Target, a nucleotidyltransferase domain-containing protein from Spirochaetota (possibly a single domain): MNFGFTDRQKNLLKHILSKYIGSGAVIVYGSRANGKYTERSDVDLVIRGCNENSERLLLSIKDEIDESDFPFLVDIQYYESIKNPELINHINHVGKIIFECGKAH

Starting design, a 94-residue minibinder: QKIFYLLLKKGYSSVSQRYARKAVKLLIRVAENGTEEKLEKLAIRFKRPMWRRFLILALKQDKEIARKVLELVKGYDEPEYRPVKKVIENVLAQ

The site on the target combined an acidic helical face (Asp63, Asp66, Glu67) with a loop running from Ser68 to the hydrophobic Pro71, Phe72 and Leu73, flanked by Gln9, Arg40 and Asp42. The binder engaged it mainly through helices 2 and 3. All structures and effects described here were computed, not measured. Each variant was compared with the template, the best design up to that point.

R45Y replaced an arginine in helix 3 that formed a salt bridge with target Asp66, hydrogen-bonded to the Pro71 backbone and rested on Leu73. The mutation appeared to leave predicted affinity higher, and it entered the template. Tyr45 hydrogen-bonded to target Asp66 and lay against both Asp66 and Leu73. A ring with a polar tip may suit this boundary between acidic and hydrophobic surface.

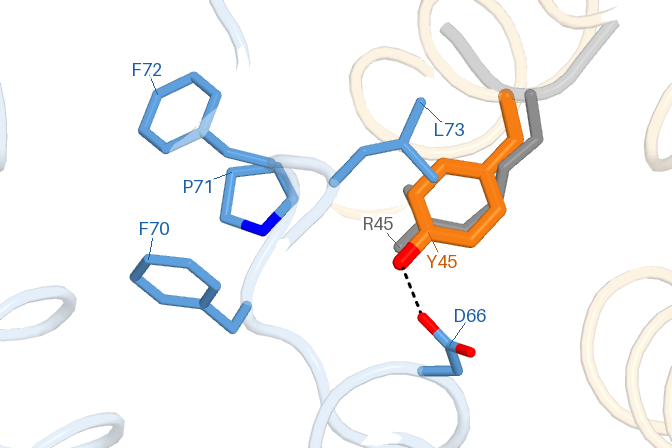
R45Y near target Asp66, Pro71 and Leu73, with the old side chain in gray, the new one in orange and target residues in blue. The close-ups each come from a single predicted structure, whose polar contacts are dashed; the text goes by what most predictions agree on, which may be fewer bonds.

E40M+K85I altered Glu40 in helix 3, which only grazed target Gln9, Pro71 and Phe72, and Lys85 in helix 6, which had no lasting contact. The pair rendered the binder more potent in the prediction, and both were kept. Met40 packed against target Arg40 and Pro71, while Ile85 stayed clear. Added nonpolar contact was a plausible cause, although neither mutation was tested alone.

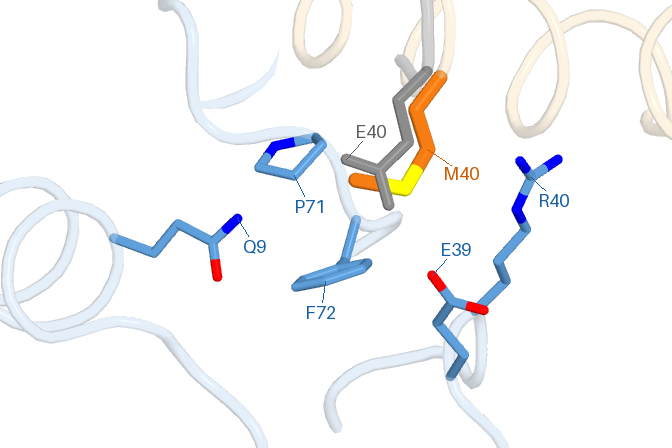
E40M near target Arg40, Pro71 and Phe72.

K41Y replaced a helix 3 lysine that hydrogen-bonded to the backbone of target Ile65, Asp66, Ser68 and Phe70 and packed against Asp66 and Pro71. The predicted effect on binding was strongly detrimental. No reliable complex emerged. The lysine's ammonium group probably capped the end of the target helix by engaging several carbonyls at once, which tyrosine cannot do.

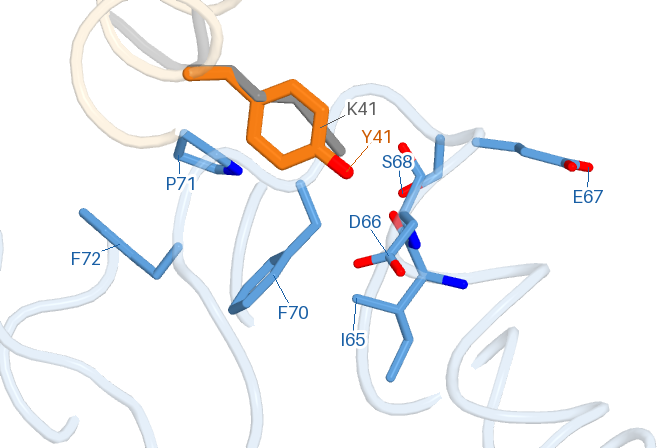
K41Y, placed on the template's pose, near target Ile65, Asp66, Ser68 and Phe70.

R18Q+K41A changed the same lysine along with Arg18 in helix 2, which touched target Leu59 and paired with Asp63. In their presence, modelled binding was greatly diminished. The binder could not be placed with confidence. Alanine cannot reach the backbone carbonyls and glutamine cannot form a salt bridge, so either loss may have contributed.

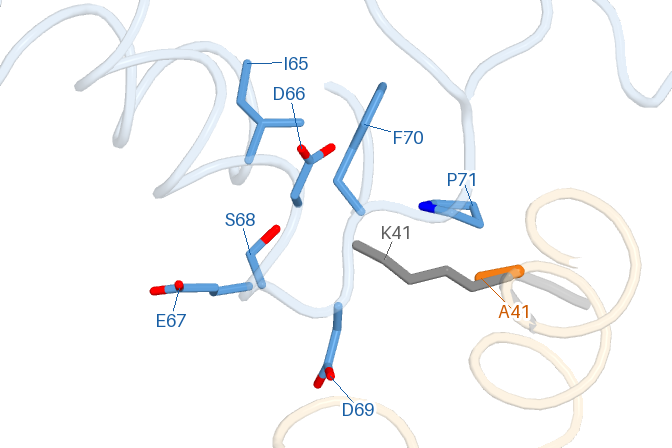
K41A, placed on the template's pose, near target Ile65, Asp66, Ser68 and Phe70.

R48L changed a loop arginine that formed a salt bridge with target Asp42 and lay against Leu73. What followed was severe impairment of predicted binding, with no dependable pose. Leucine could offer nonpolar contact but no charge, suggesting that the long reach to target Asp42 mattered.

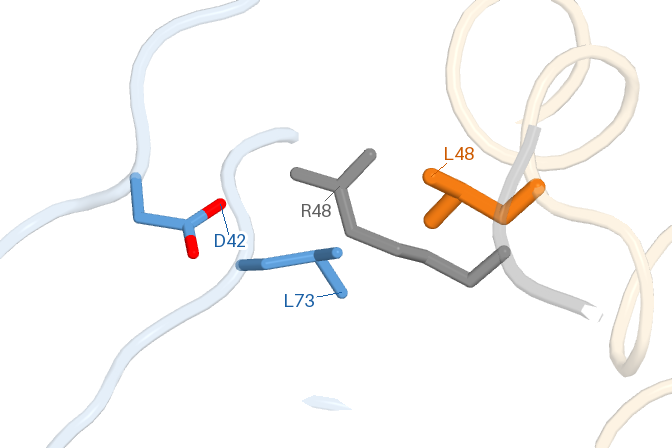
R48L near target Asp42 and Leu73.

E37Q neutralized a helix 3 glutamate that paired with target Arg8, hydrogen-bonded to Gln9 and touched Pro71. For predicted binding, it was inconsequential, and the template stood. Gln37 retained the contacts with target Gln9 and Pro71 and added a hydrogen bond to the Asp69 backbone, perhaps offsetting the lost salt bridge.

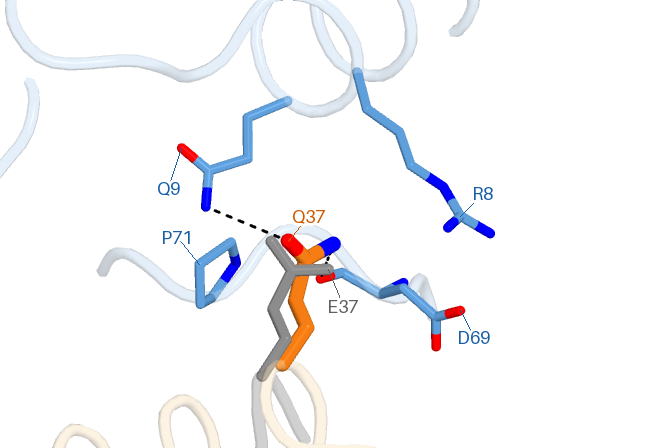
E37Q near target Arg8, Gln9, Asp69 and Pro71.

E80Q removed the charge from a helix 6 glutamate that packed and paired with target Arg40. It seemed to leave computed affinity about where it was and was not adopted. Gln80 still lay against target Arg40, so that salt bridge appeared dispensable.

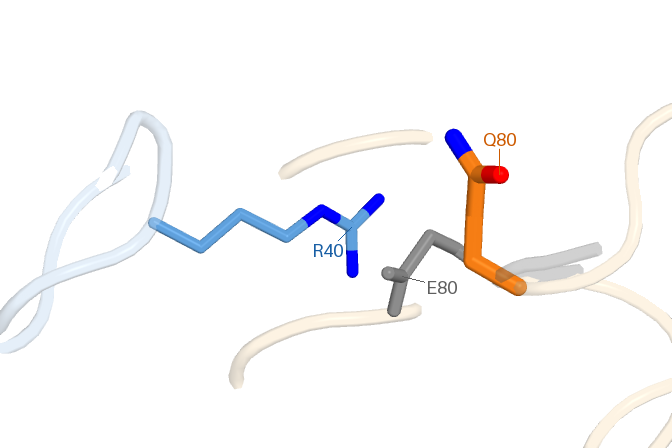
E80Q beside target Arg40.

R29V+K41R combined a change at Arg29 in helix 2, then only brushing target Glu67, Ser68 and Asp69, with another replacement of the backbone-binding Lys41. The mutations rendered the binder far less potent in the model. It adopted a different pose, with Val29 against target Leu73. Arg41 paired with target Asp66 and Asp75, hydrogen-bonded to the Val74 backbone and sat near the like-charged Lys62. The broad guanidinium group may not have fitted the lysine's site, though R29V could share responsibility.

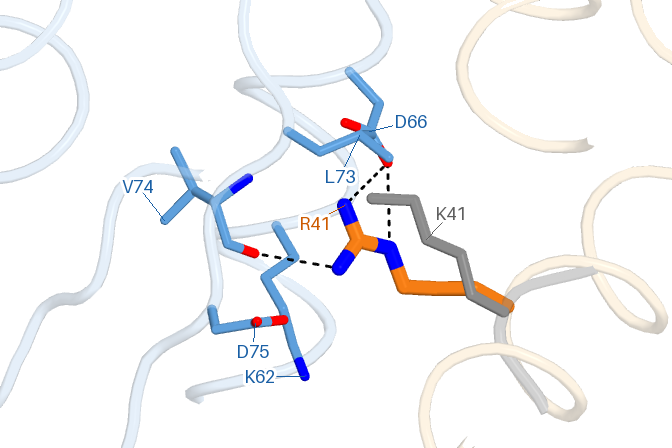
K41R near target Lys62, Asp66, Val74 and Asp75, with the template laid onto the variant's pose.

E37Q+Y81L again altered the glutamate facing target Arg8, Gln9 and Pro71, now together with Tyr81 in helix 6, which had marginal contact with target Arg40. The modelled effect on binding was detrimental. Gln37 engaged only target Gln9, and Leu81 had no stable contact. Because E37Q alone had been neutral, Y81L or the combination was the likely cause, perhaps through altered packing within the binder.

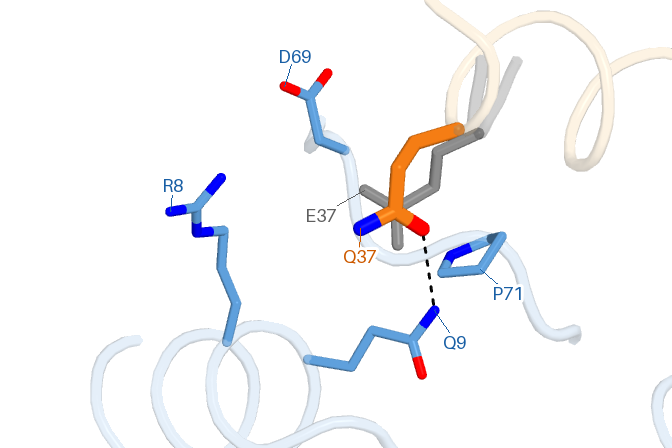
E37Q near target Arg8, Gln9, Asp69 and Pro71.

R48I+W51K replaced the arginine spanning target Asp42 and Leu73 and a helix 4 tryptophan resting on Asp66. With both present, predicted binding was sharply diminished, and no credible arrangement was found. This agreed with R48L, since isoleucine also cannot pair with target Asp42, but left the role of the binder's Trp51 unresolved.

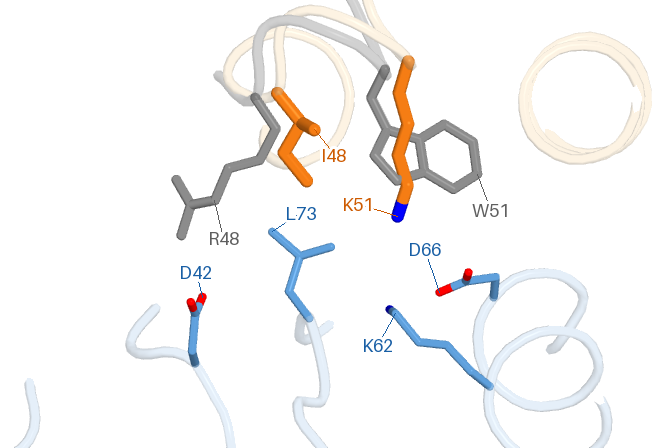
R48I+W51K, placed on the template's pose, near target Asp42, Asp66 and Leu73.

M40F+K41H changed the methionine lying against target Arg40 and Pro71 and the adjacent backbone-binding lysine. A large impairment of computed binding followed, and the position of the binder became uncertain. Histidine lacks the reach and ammonium group of lysine, which could have sufficed to explain the result, so the binder's Phe40 could not be judged.

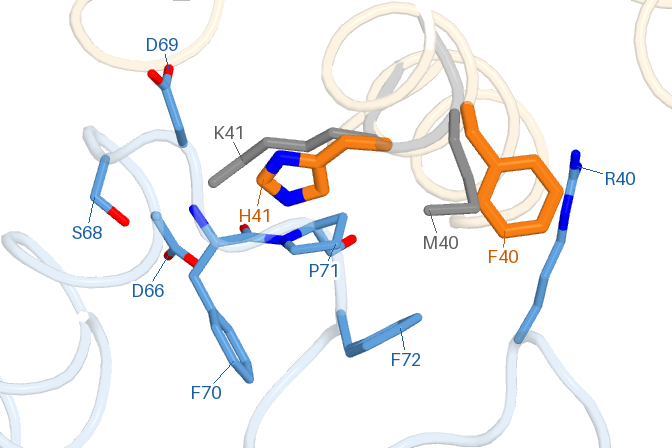
M40F+K41H, placed on the template's pose, near target Arg40, Asp66, Phe70 and Pro71.

K22Y+I44F replaced Lys22 in helix 2, which paired with target Asp63 and Asp66 and touched Glu67, and Ile44 in helix 3, which packed against target Arg40, Phe72 and Leu73. For predicted binding, the pair was very harmful. No trustworthy complex was obtained. Loss of charge over the acidic face, crowding at the hydrophobic patch, or both may have been responsible.

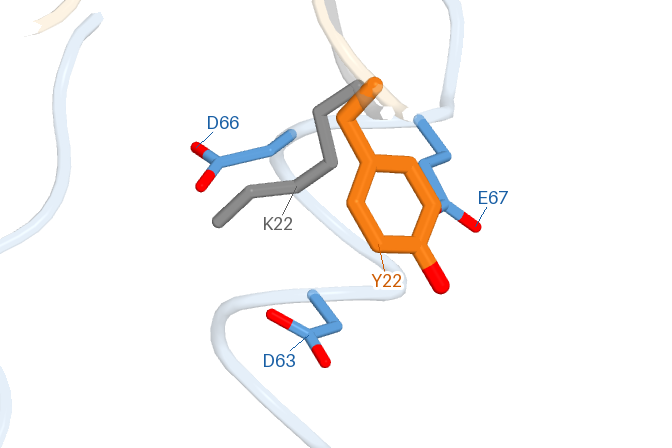
K22Y, placed on the template's pose, near target Asp63, Asp66 and Glu67.

E37D+Y76W shortened the glutamate facing target Arg8, Gln9 and Pro71 and enlarged Tyr76 in helix 5, which had no persistent contact. Together they appeared to raise predicted affinity, and the variant became the template. Asp37 kept the contacts with target Gln9 and Pro71, Trp76 made none, and salt bridges to target Arg8 and from the binder's Lys38 to target Asp69 dropped out. The contacts did not explain the gain.

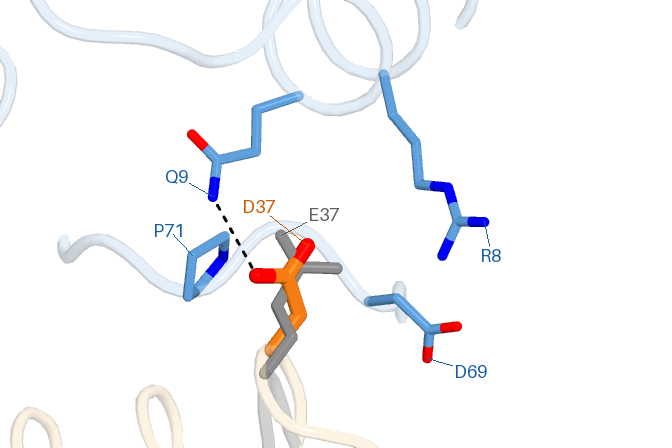
E37D near target Arg8, Gln9, Asp69 and Pro71.

Y12S+S16E+K38R+E78D changed Lys38 in helix 3, which lay against target Asp69, and three residues without stable contacts, Ser16 in helix 2 and the loop residues Tyr12 and Glu78. The set rendered the binder more potent in the prediction and was carried forward. Arg38 formed a salt bridge with target Asp69, and Asp78 one with target Arg40, while Ser12 and Glu16 remained off the interface. The new charge pairs may have helped, but no mutation was isolated.

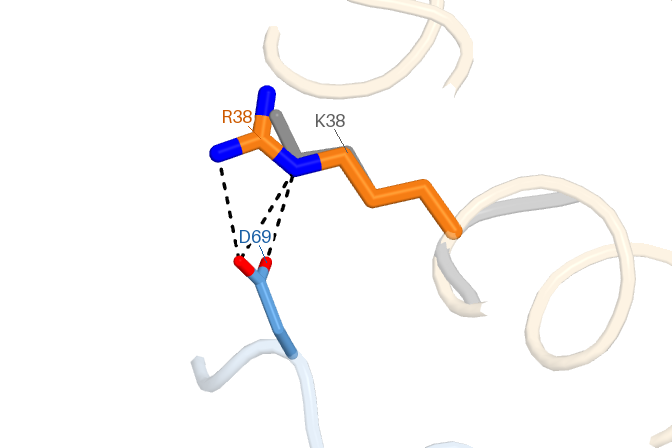
K38R beside target Asp69.

R29E+K41Q reversed the charge of Arg29, by then paired with target Asp69, and replaced the backbone-binding Lys41 with a neutral amide. The computed effect on binding was highly detrimental. No pose was well defined. Glutamate would be expected to repel the target's acidic surface, and glutamine probably could not reproduce the lysine's hydrogen bonds.

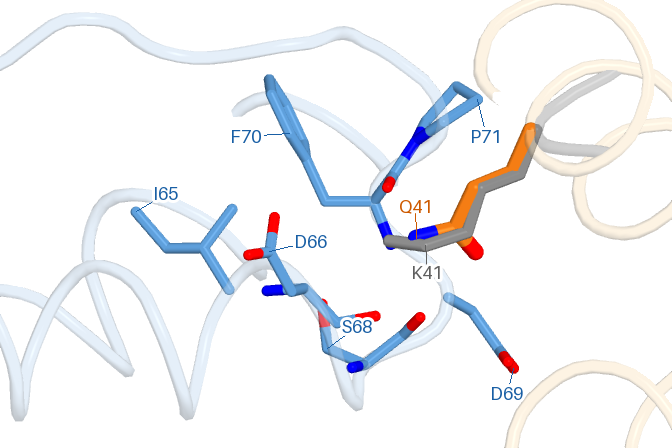
K41Q, placed on the template's pose, near target Ile65, Asp66, Ser68 and Phe70.

K2R+E32A altered Lys2 near the N-terminus and Glu32 in helix 2, neither in regular contact with the target. In their presence, predicted binding appeared unaffected, and the template was unchanged. The new side chains likewise stayed off the interface.

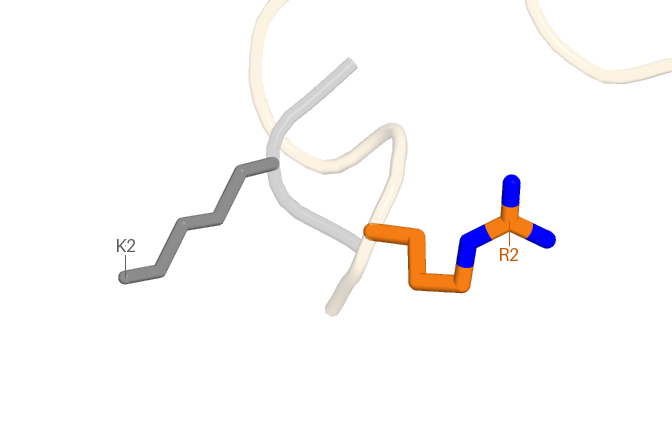
K2R, with no target residue close enough to be drawn.

Y45K+N90E changed the tyrosine contacting target Asp66 and Leu73, together with Asn90 in helix 6, away from the interface. Impairment of modelled binding followed, and the variant was set aside. Lys45 paired with target Asp66 and touched Leu73 but, like the original arginine, lacked the ring's packing against Asp66. Glu90 made no contact, while the binder's Glu36 came near target Glu39, a possible repulsion. The result was consistent with a preference for tyrosine, although N90E may have contributed.

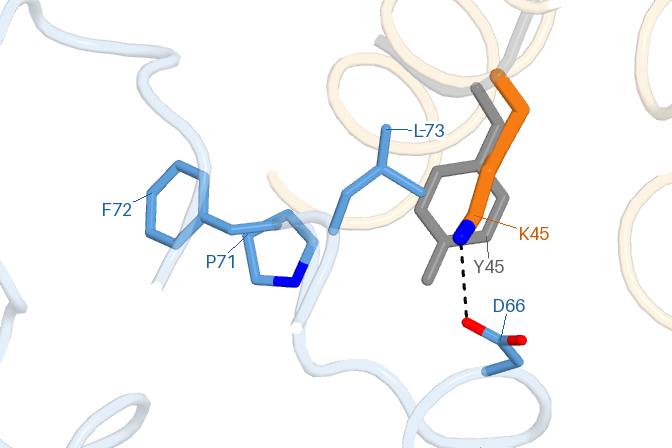
Y45K near target Asp66 and Leu73.

The best design overall was the template produced by Y12S+S16E+K38R+E78D, which also carried R45Y, E40M+K85I and E37D+Y76W. Its interface was modelled with confidence, and it was predicted to bind far better than the starting design.

Final sequence: QKIFYLLLKKGSSSVEQRYARKAVKLLIRVAENGTEDRLMKLAIYFKRPMWRRFLILALKQDKEIARKVLELVKGWDDPEYRPVIKVIENVLAQ

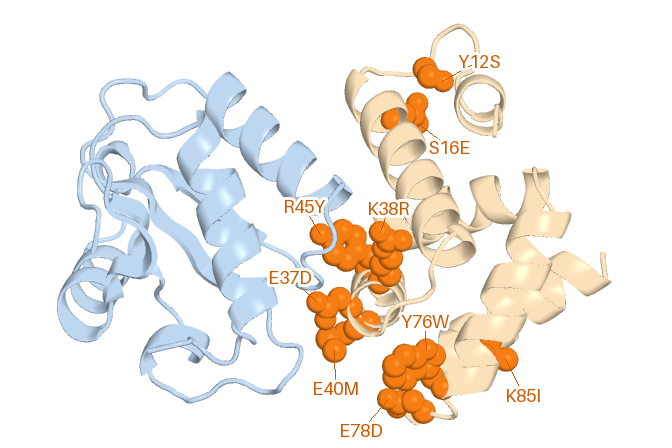
The final complex, with the target in pale blue, the binder in pale orange and side chains that differ from the start as orange spheres.

The predictions favored, above all, a lysine at binder position 41 to engage the target backbone from Ile65 to Phe70, and an arginine at 48 to reach target Asp42. Every variant that replaced either fared far worse, including a single mutation at each. At binder position 45, tyrosine was preferred to a basic residue for covering target Asp66 and Leu73.

With less direct support, the models favored nonpolar Met40 and Ile44 on the binder against the target's Pro71 to Leu73 patch, and Trp51 against target Asp66. They also retained basic residues at binder positions 18, 21, 22, 25, 29 and 38, facing target Asp63, Asp66, Glu67 and Asp69. At the rim, binder Asp37 met target Arg8 and Gln9, and binder Asp78 and Glu80 met target Arg40, although glutamine alone was tolerated at 37 or 80. The changes to avoid were any replacement of the binder's Lys41, aliphatic residues at 48 and, more tentatively, loss of positive charge over the acidic face, added bulk at 44 and removal of Tyr81.